Shaping a nanobody against the UPF0125 protein ACG97_02775

The target was ACG97_02775, a small UPF0125 family protein from Pseudomonadota. Its binding site combined a β-strand with neighboring helical and loop residues.

Target sequence: MTDRLQLEVAYARPERQLIVKLSLPAGTTAREAVLQSGIASEFADIDPAQLKLGIFGKAVPAEHVLRDRDRVEIYRPLQADPKEVRRRRAEAGKAE

Starting nanobody sequence: QVQLVESGGGVVQPGRSLRLSCAASGSISSIIVMGWYRQAPGKQRELVASIVTRTGTTNYADSVKGRFTISRDNSKNTMYLQMNSLKPEDTAVYYCYALKIIGETPTIRVAENYWGQGTQVTVSS

Modelled complex:
């Protein structure tokens, strides 16, 4: 019954940032919190298939099970590789 | 206030299919995610599948990938979970849920979840 986590999911760009505060069931993973926050839909540069995530400055795998009051931070995509050309992974999984 | 009503649960043999439906009503315009959780006896409620309402982006638990498909109709009032190749370990109460924005500033968004009452799925044998 009292198994809800109070969580935050955050992403920041130089011109814009968003913190989503949400309550999710115990057992929620970092991936699930990010997807459930809707923050990936606000920022086109976030690839839901290749999330780079951290909690309080420490990198975590997307499957990391969260604890109450965790803030999941989405790291910006690292590379200047051909992301601007096309996002074949994310587009193929979503846009088909 | 959001009301969620599930339907489509039942008892089926392994290998068969079921389709669950979740009808949403009430103040639904700021729902940002809908999805399905399940709870087997003695276990925690776990995410099965979710869909972001604005983009249609889906997420699935590893245990159901390739077998289950979440979808919404264009009206955004009803969500479906197509469950194929059902296994005994899929036996659980399935809950529809929705995540709604209840407060917002330019930099902070607050969301709360809403749950249906659940529908039983039993895969016997």
């Amino acid at each position: 019954m009292t198994d809800r986590l109070q969580l935050e999911v955050a992403y920041a760009r130089p011109e814009r940032q968003l913190i989503v505060k949400l309550s999710l069931p115990a057992g929620t993973t970092a991936r699930e919190a990010v997807l459930q926050s809707g923050i990936a839909s606000e920022f086109a540069d976030i690839d839901p298939a290749q999330l780079k995530l951290g909690i309080f400055g420490k990198a975590v795998p997307a499957e990391h099970v969260l604890r109450d009051r965790d803030r999941v931070e989405i790291y910006r995509p690292l590379q200047a590789d051909p992301k601007e050309v096309r996002r074949r992974r994310a587009e193929a999984g979503k846009a088909e | 206030q959001v009301q969620l009503v599930e339907s489509g649960g039942g008892v089926v043999q392994p290998g068969r299919s079921l389709r669950l439906s979740c009808a949403a009503s009430g103040s639904i315009s700021s729902i940002i995610v809908m999805g399905w959780y399940r709870q087997a006896p003695g276990k925690q409620r776990e995410l099965v599948a979710s869909i972001v309402t604005r983009t249609g982006t889906t997420n699935y638990a590893d245990s159901v990938k390739g077998r289950f498909t979440i979808s919404r109709d264009n009206s955004k009032n009803t969500m479906y979970l197509q469950m194929n190749s059902l296994k005994p370990e899929d036996t659980a109460v399935y809950y529809c849920y929705a995540l709604k924005i209840i407060g917002e500033t330019p930099t902070i968004r607050v969301a709360e979840n809403y749950w249906g009452q659940g529908t039983q799925v039993t895969v016997s044998s």

All structures here were modeled, and every effect on binding is a prediction rather than a measurement. Numbering runs sequentially along each chain, without an antibody scheme.

In the starting model, binder Thr107, Arg109 and Ala111, all in the CDR3 loop, formed backbone hydrogen bonds with the target strand at Ile19 and Lys21. Binder Val33, Tyr37 and Tyr97 gathered around the target's helical Gln36. This design served as the current lead until a swap improved on it.

The first trial, T57S in CDR2, left predicted affinity about the same. Neither threonine nor the smaller serine held a steady target contact, so the lost methyl group apparently mattered little, although the pose shifted.

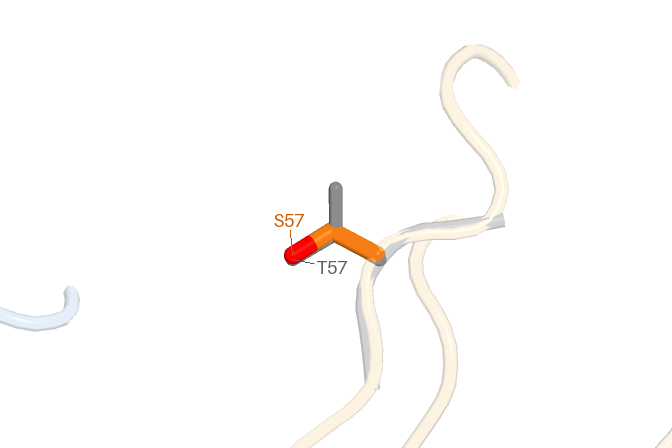
T57S, with the old binder laid onto the new pose and no target residue in range; close-ups show old side chains gray, new ones orange and target residues blue. The close-ups each come from a single predicted structure, whose polar contacts are dashed; a bond that most other predictions lack is treated as absent in the text.

Predicted affinity also held steady with T57V. Valine replaced the threonine hydroxyl with a methyl group and likewise made no lasting contact. Thr57 stayed in the binder.

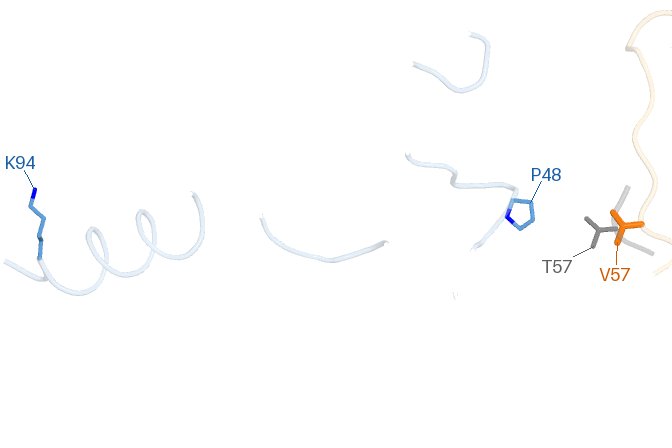
T57V with target Pro48 and Lys94.

With R109L in CDR3, predicted affinity fell. The arginine had paired with the target strand, lain against target Leu18 and Val20, and formed a salt bridge with target Glu42. Leucine cannot supply that charge, but the variant could not be placed reliably, so the cause remained uncertain.

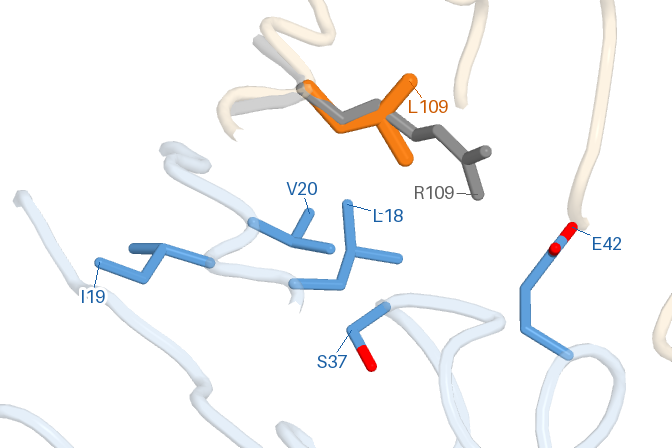
R109L laid onto the earlier design's pose, with target Leu18, Val20 and Glu42.

The neighboring swap I108P made predicted affinity fall sharply. Isoleucine had rested against target Lys21, between binder residues that paired with the strand. Proline lacks an amide hydrogen and restricts the backbone, so it may have distorted this stretch, though no dependable pose was available to show it.

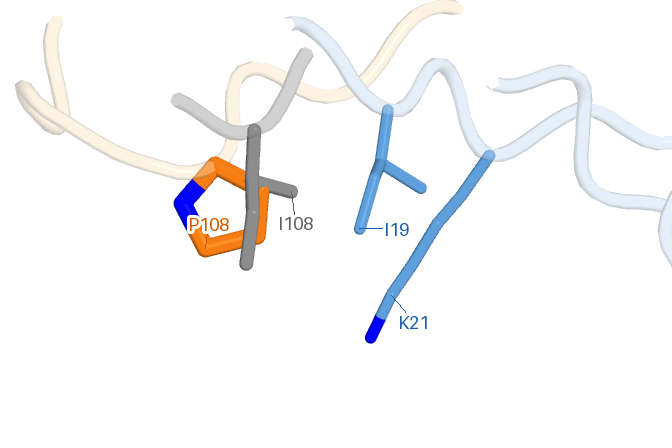
I108P laid onto the earlier design's pose, with target Ile19 and Lys21.

Predicted affinity rose with Y97T, at the base of CDR3. Tyrosine had pressed against target Gln36 and hydrogen-bonded to it, whereas threonine made no steady contact. The binder settled differently, with its Leu47 and Ser50 taking up target Gln36 and its Leu99 reaching target Val20. The strand pairing also slid, bringing binder Thr107 opposite target Gln17. Removing the bulky ring probably allowed a better overall fit, and this variant became the current lead.

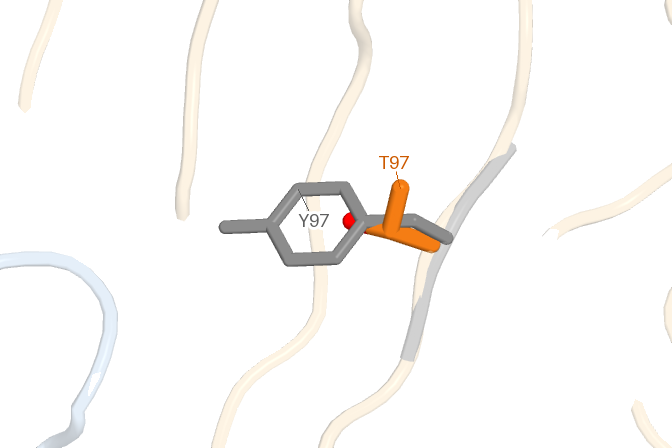
Y97T, with the old binder laid onto the new pose and no target residue in range.

On this background, R109V left predicted affinity essentially unchanged. Valine kept the backbone bonds to target Gln17 and Ile19 and the contact with target Leu18. It gave up the salt bridge to target Glu42 but also removed a positive charge near target Arg16, effects that may have offset each other. Valine suits strands better than leucine, although the two were tried on different leads. The arginine was retained.

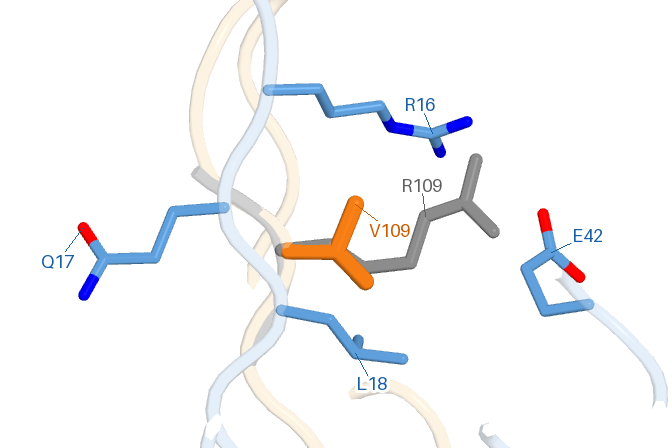
R109V with target Arg16, Gln17, Leu18 and Glu42.

The CDR3 swap E112F lowered predicted affinity. Glutamate had lain against target Lys21, while phenylalanine found no steady partner. The pose moved, separating binder Leu99 from target Val20 and binder Thr107 from target Gln17. An acidic side chain plausibly suited the lysine's surroundings better than a large ring.

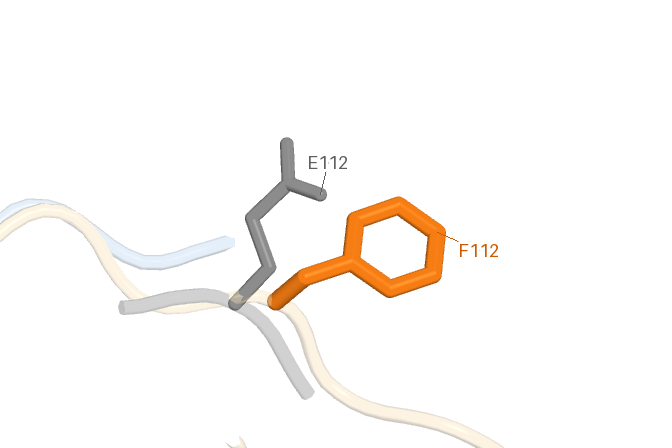
E112F, with the old binder laid onto the new pose and no target residue in range.

Predicted affinity fell with N113E as well. Asparagine had touched target Leu22 and hydrogen-bonded to the target backbone at Lys21 and Ser23. Glutamate instead rested on target Leu24 in a shifted pose. Being longer and unable to donate a side-chain hydrogen bond, it probably could not secure this end of the pairing.

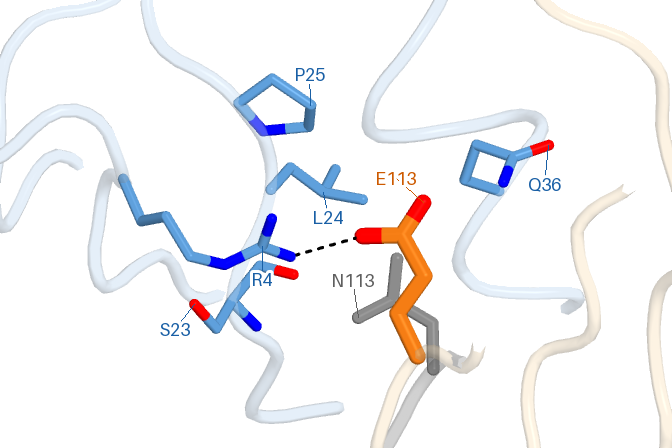
N113E, with the old binder laid onto the new pose, near target Ser23, Leu24 and Pro25.

In CDR1, I32V brought a fall in predicted affinity. Isoleucine had only grazed target Ser37, and the shorter valine had no steady contact. Binder Thr107 and Arg109 also lost their backbone bonds to target Gln17, a distant effect that the small local change did not readily explain.

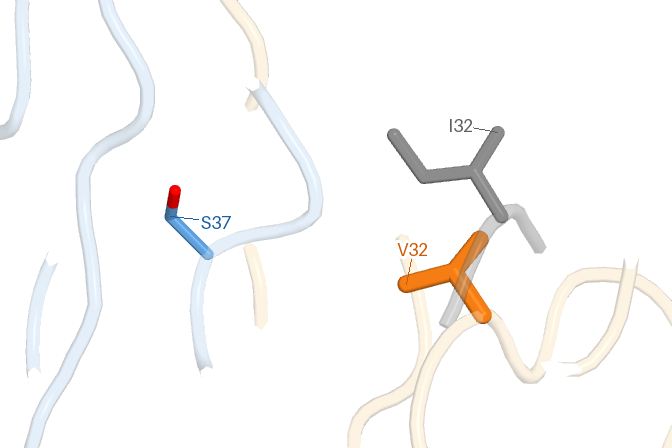
I32V with target Ser37.

The trial of N59L in CDR2 reduced predicted affinity. Asparagine had brushed target Leu35 and Gln36, and leucine settled more firmly against that Leu35. The pose shifted, however, and CDR3 lost contacts with target Gln17 and Val20. The local hydrophobic gain may have come at the strand's expense.

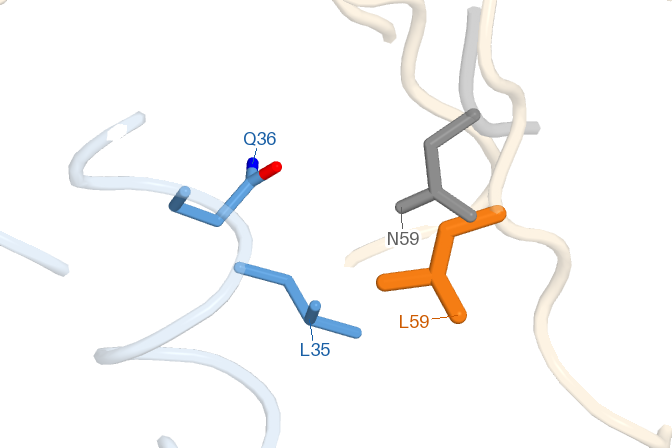
N59L with target Leu35 and Gln36.

When T107V was tried, predicted affinity fell. Threonine had made a backbone hydrogen bond with target Gln17, which valine scarcely reached, and binder Ser50 lost its bond to target Gln36. Since threonine and valine are similar in shape, the hydroxyl may have helped position this part of CDR3.

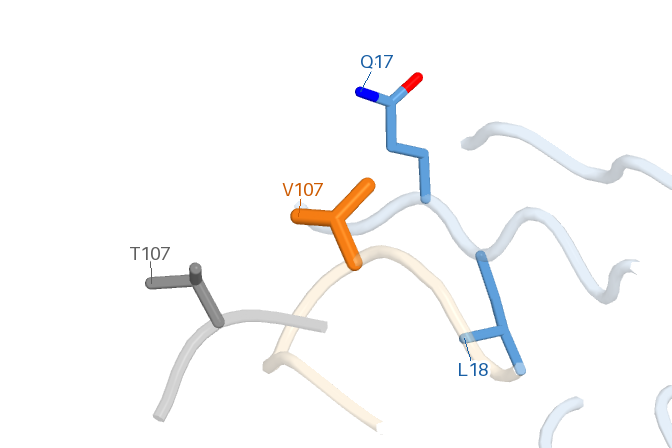
T107V, with the old binder laid onto the new pose, beside target Gln17 and Leu18.

Predicted affinity dropped with S50I in CDR2. Serine's hydrogen bond to target Gln36 gave way to packing against target Leu35 and Gln36. Binder Tyr37 picked up a bond to that glutamine, but binder Trp115 lost its hold on target Ser23 and Leu24. A small polar residue seemed the better fit here.

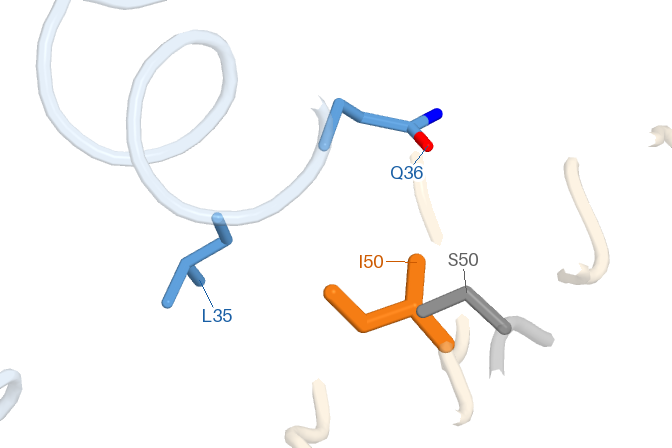
S50I with target Leu35 and Gln36.

The CDR1 swap V33S made little difference to predicted affinity. Valine had lightly touched target Gln36, Ser37 and Gly38, whereas serine hydrogen-bonded to target Ser41. In the altered pose, binder Tyr37 moved from target Pro25 to Leu35. Gains and losses apparently balanced, and the swap was not kept.

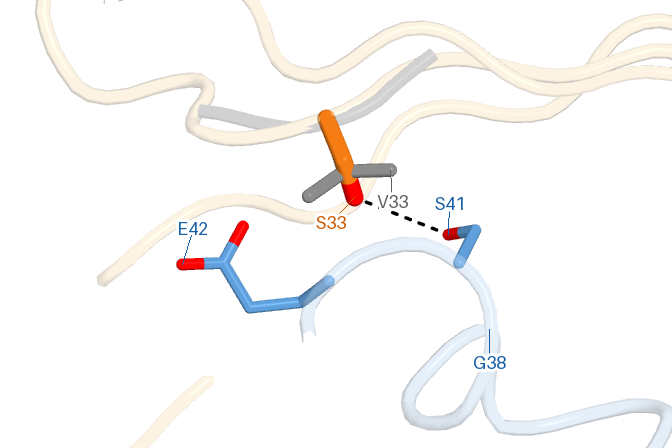
V33S, with the old binder laid onto the new pose, near target Gly38, Ser41 and Glu42.

With N59D, predicted affinity fell. In place of asparagine's faint contacts, aspartate formed a salt bridge with target Arg31 and leaned on target Leu35. These seemingly favorable contacts did not explain the result, but neither replacement at this position had benefited from closer engagement.

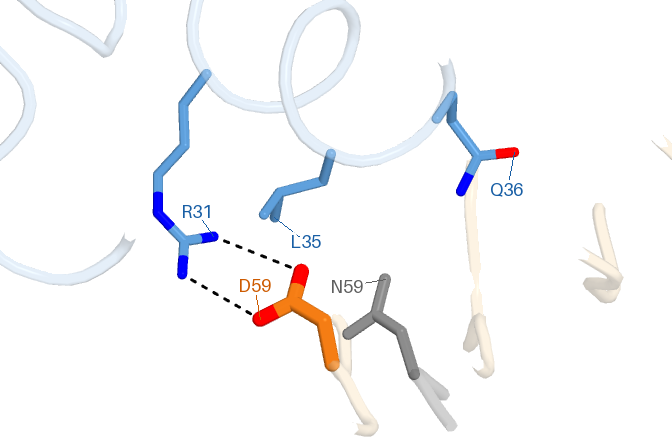
N59D with target Arg31, Leu35 and Gln36.

A steep fall in predicted affinity followed V110L in CDR3. Valine had sat loosely beside target Leu18, Ile19 and Lys21. Leucine pressed against that lysine, while the pose shifted and the backbone bonds to target Gln17 disappeared. The compact, β-branched valine probably supported the paired strand better.

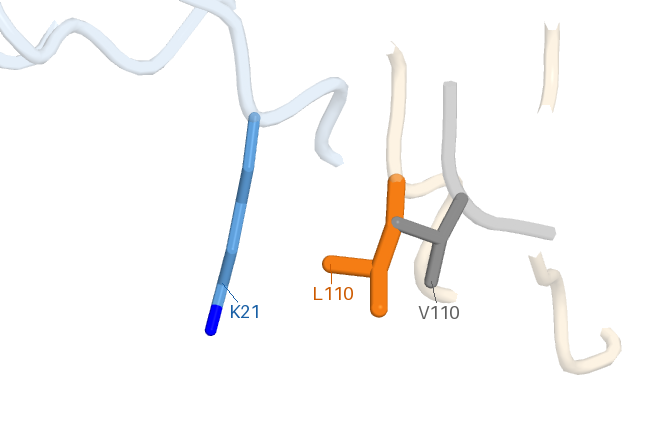
V110L, with the old binder laid onto the new pose, beside target Lys21.

Predicted affinity fell sharply with V33I. The extra carbon turned a light touch on target Gly38 into firm packing, but binder Arg54 and Ala111 lost hydrogen bonds to the target backbone at Ser41 and Ile19, respectively. Since serine had been tolerated, limited room was a likely cause.

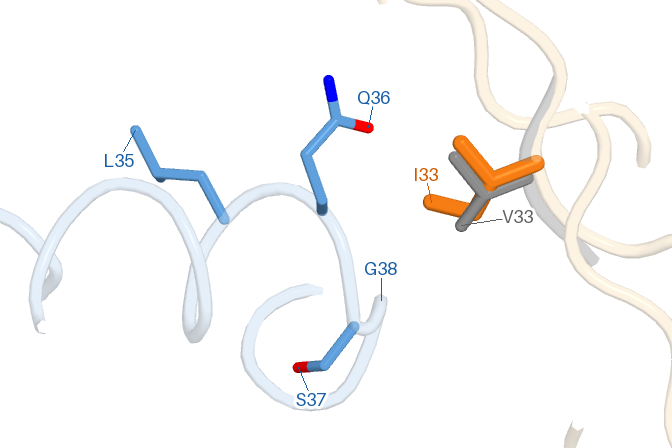
V33I with target Leu35, Gln36, Ser37 and Gly38.

The swap I108E caused a large fall in predicted affinity. Isoleucine had lain against target Gln17, whereas glutamate formed a salt bridge with target Lys21 in a shifted pose. The backbone bonds to target Gln17 were lost, as was binder Leu99's contact with target Val20. Together with the proline result, this suggested a need for a nonpolar, strand-favoring residue.

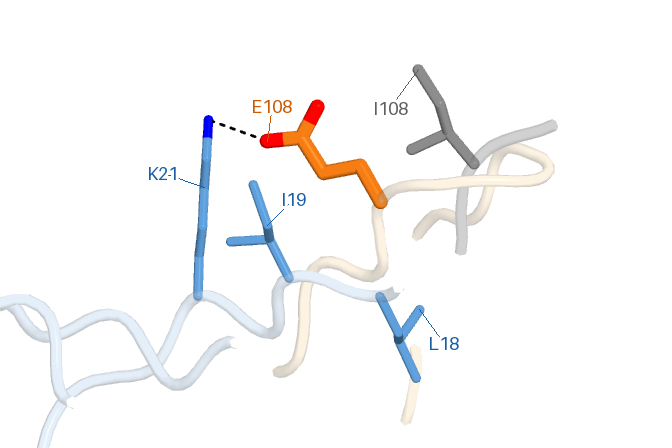
I108E, with the old binder laid onto the new pose, near target Leu18, Ile19 and Lys21.

With P106G in CDR3, predicted affinity rose. Proline had skimmed target Glu15 and Arg16, and glycine made no steady contact itself. Binder Thr107 now reached target Glu15 and binder Val110 settled against target Lys21, although binder Arg109 no longer rested on target Leu18. A freer backbone may have helped the adjoining strand seat itself. The swap was kept.

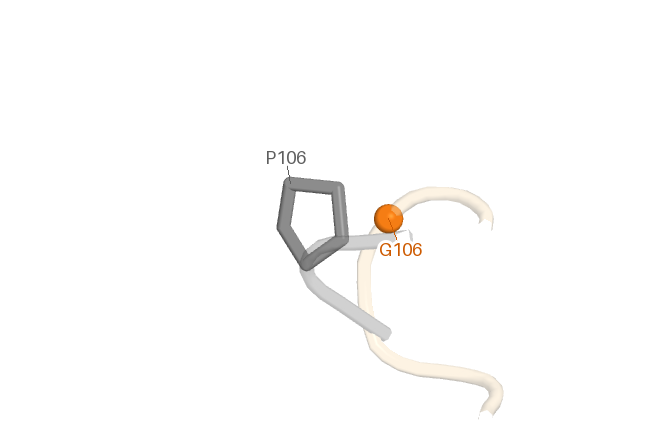
P106G, with no target residue close enough to draw.

The best design overall was Y97T/P106G. Its predicted affinity was far above that of the starting nanobody, and its interface was modeled with moderate confidence.

Final sequence: QVQLVESGGGVVQPGRSLRLSCAASGSISSIIVMGWYRQAPGKQRELVASIVTRTGTTNYADSVKGRFTISRDNSKNTMYLQMNSLKPEDTAVYYCTALKIIGETGTIRVAENYWGQGTQVTVSS

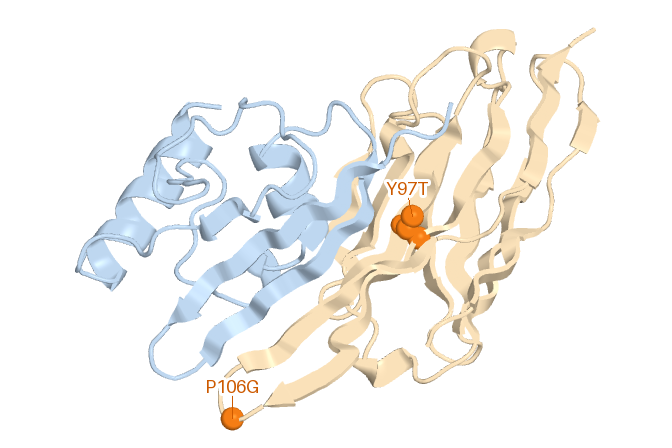
The final complex, with the target pale blue, the binder pale orange and the Y97T/P106G changes as orange spheres.

For this target, the predictions favored a CDR3 whose residues 107 to 113 paired backbone to backbone with target Gln17, Ile19 and Lys21. Within that binder stretch they preferred threonine at 107, nonpolar β-branched residues at 108 and 110, glutamate at 112 and asparagine at 113, while 109 accepted arginine or valine. Flexible glycine at binder position 106 and compact threonine at 97 appeared to help indirectly.

Beside the target's helical patch, the models favored a binder with small, polar Ser50, nothing larger than valine at 33, and Ile32 and Asn59 left in place. Binder Tyr37, Leu47, Arg54, Leu99 and Trp115 also carried the interface, though none was varied. The predictions argued against proline or an acid at binder position 108, added bulk at 33, 50 or 110, and new side-chain contacts gained at the cost of strand pairing.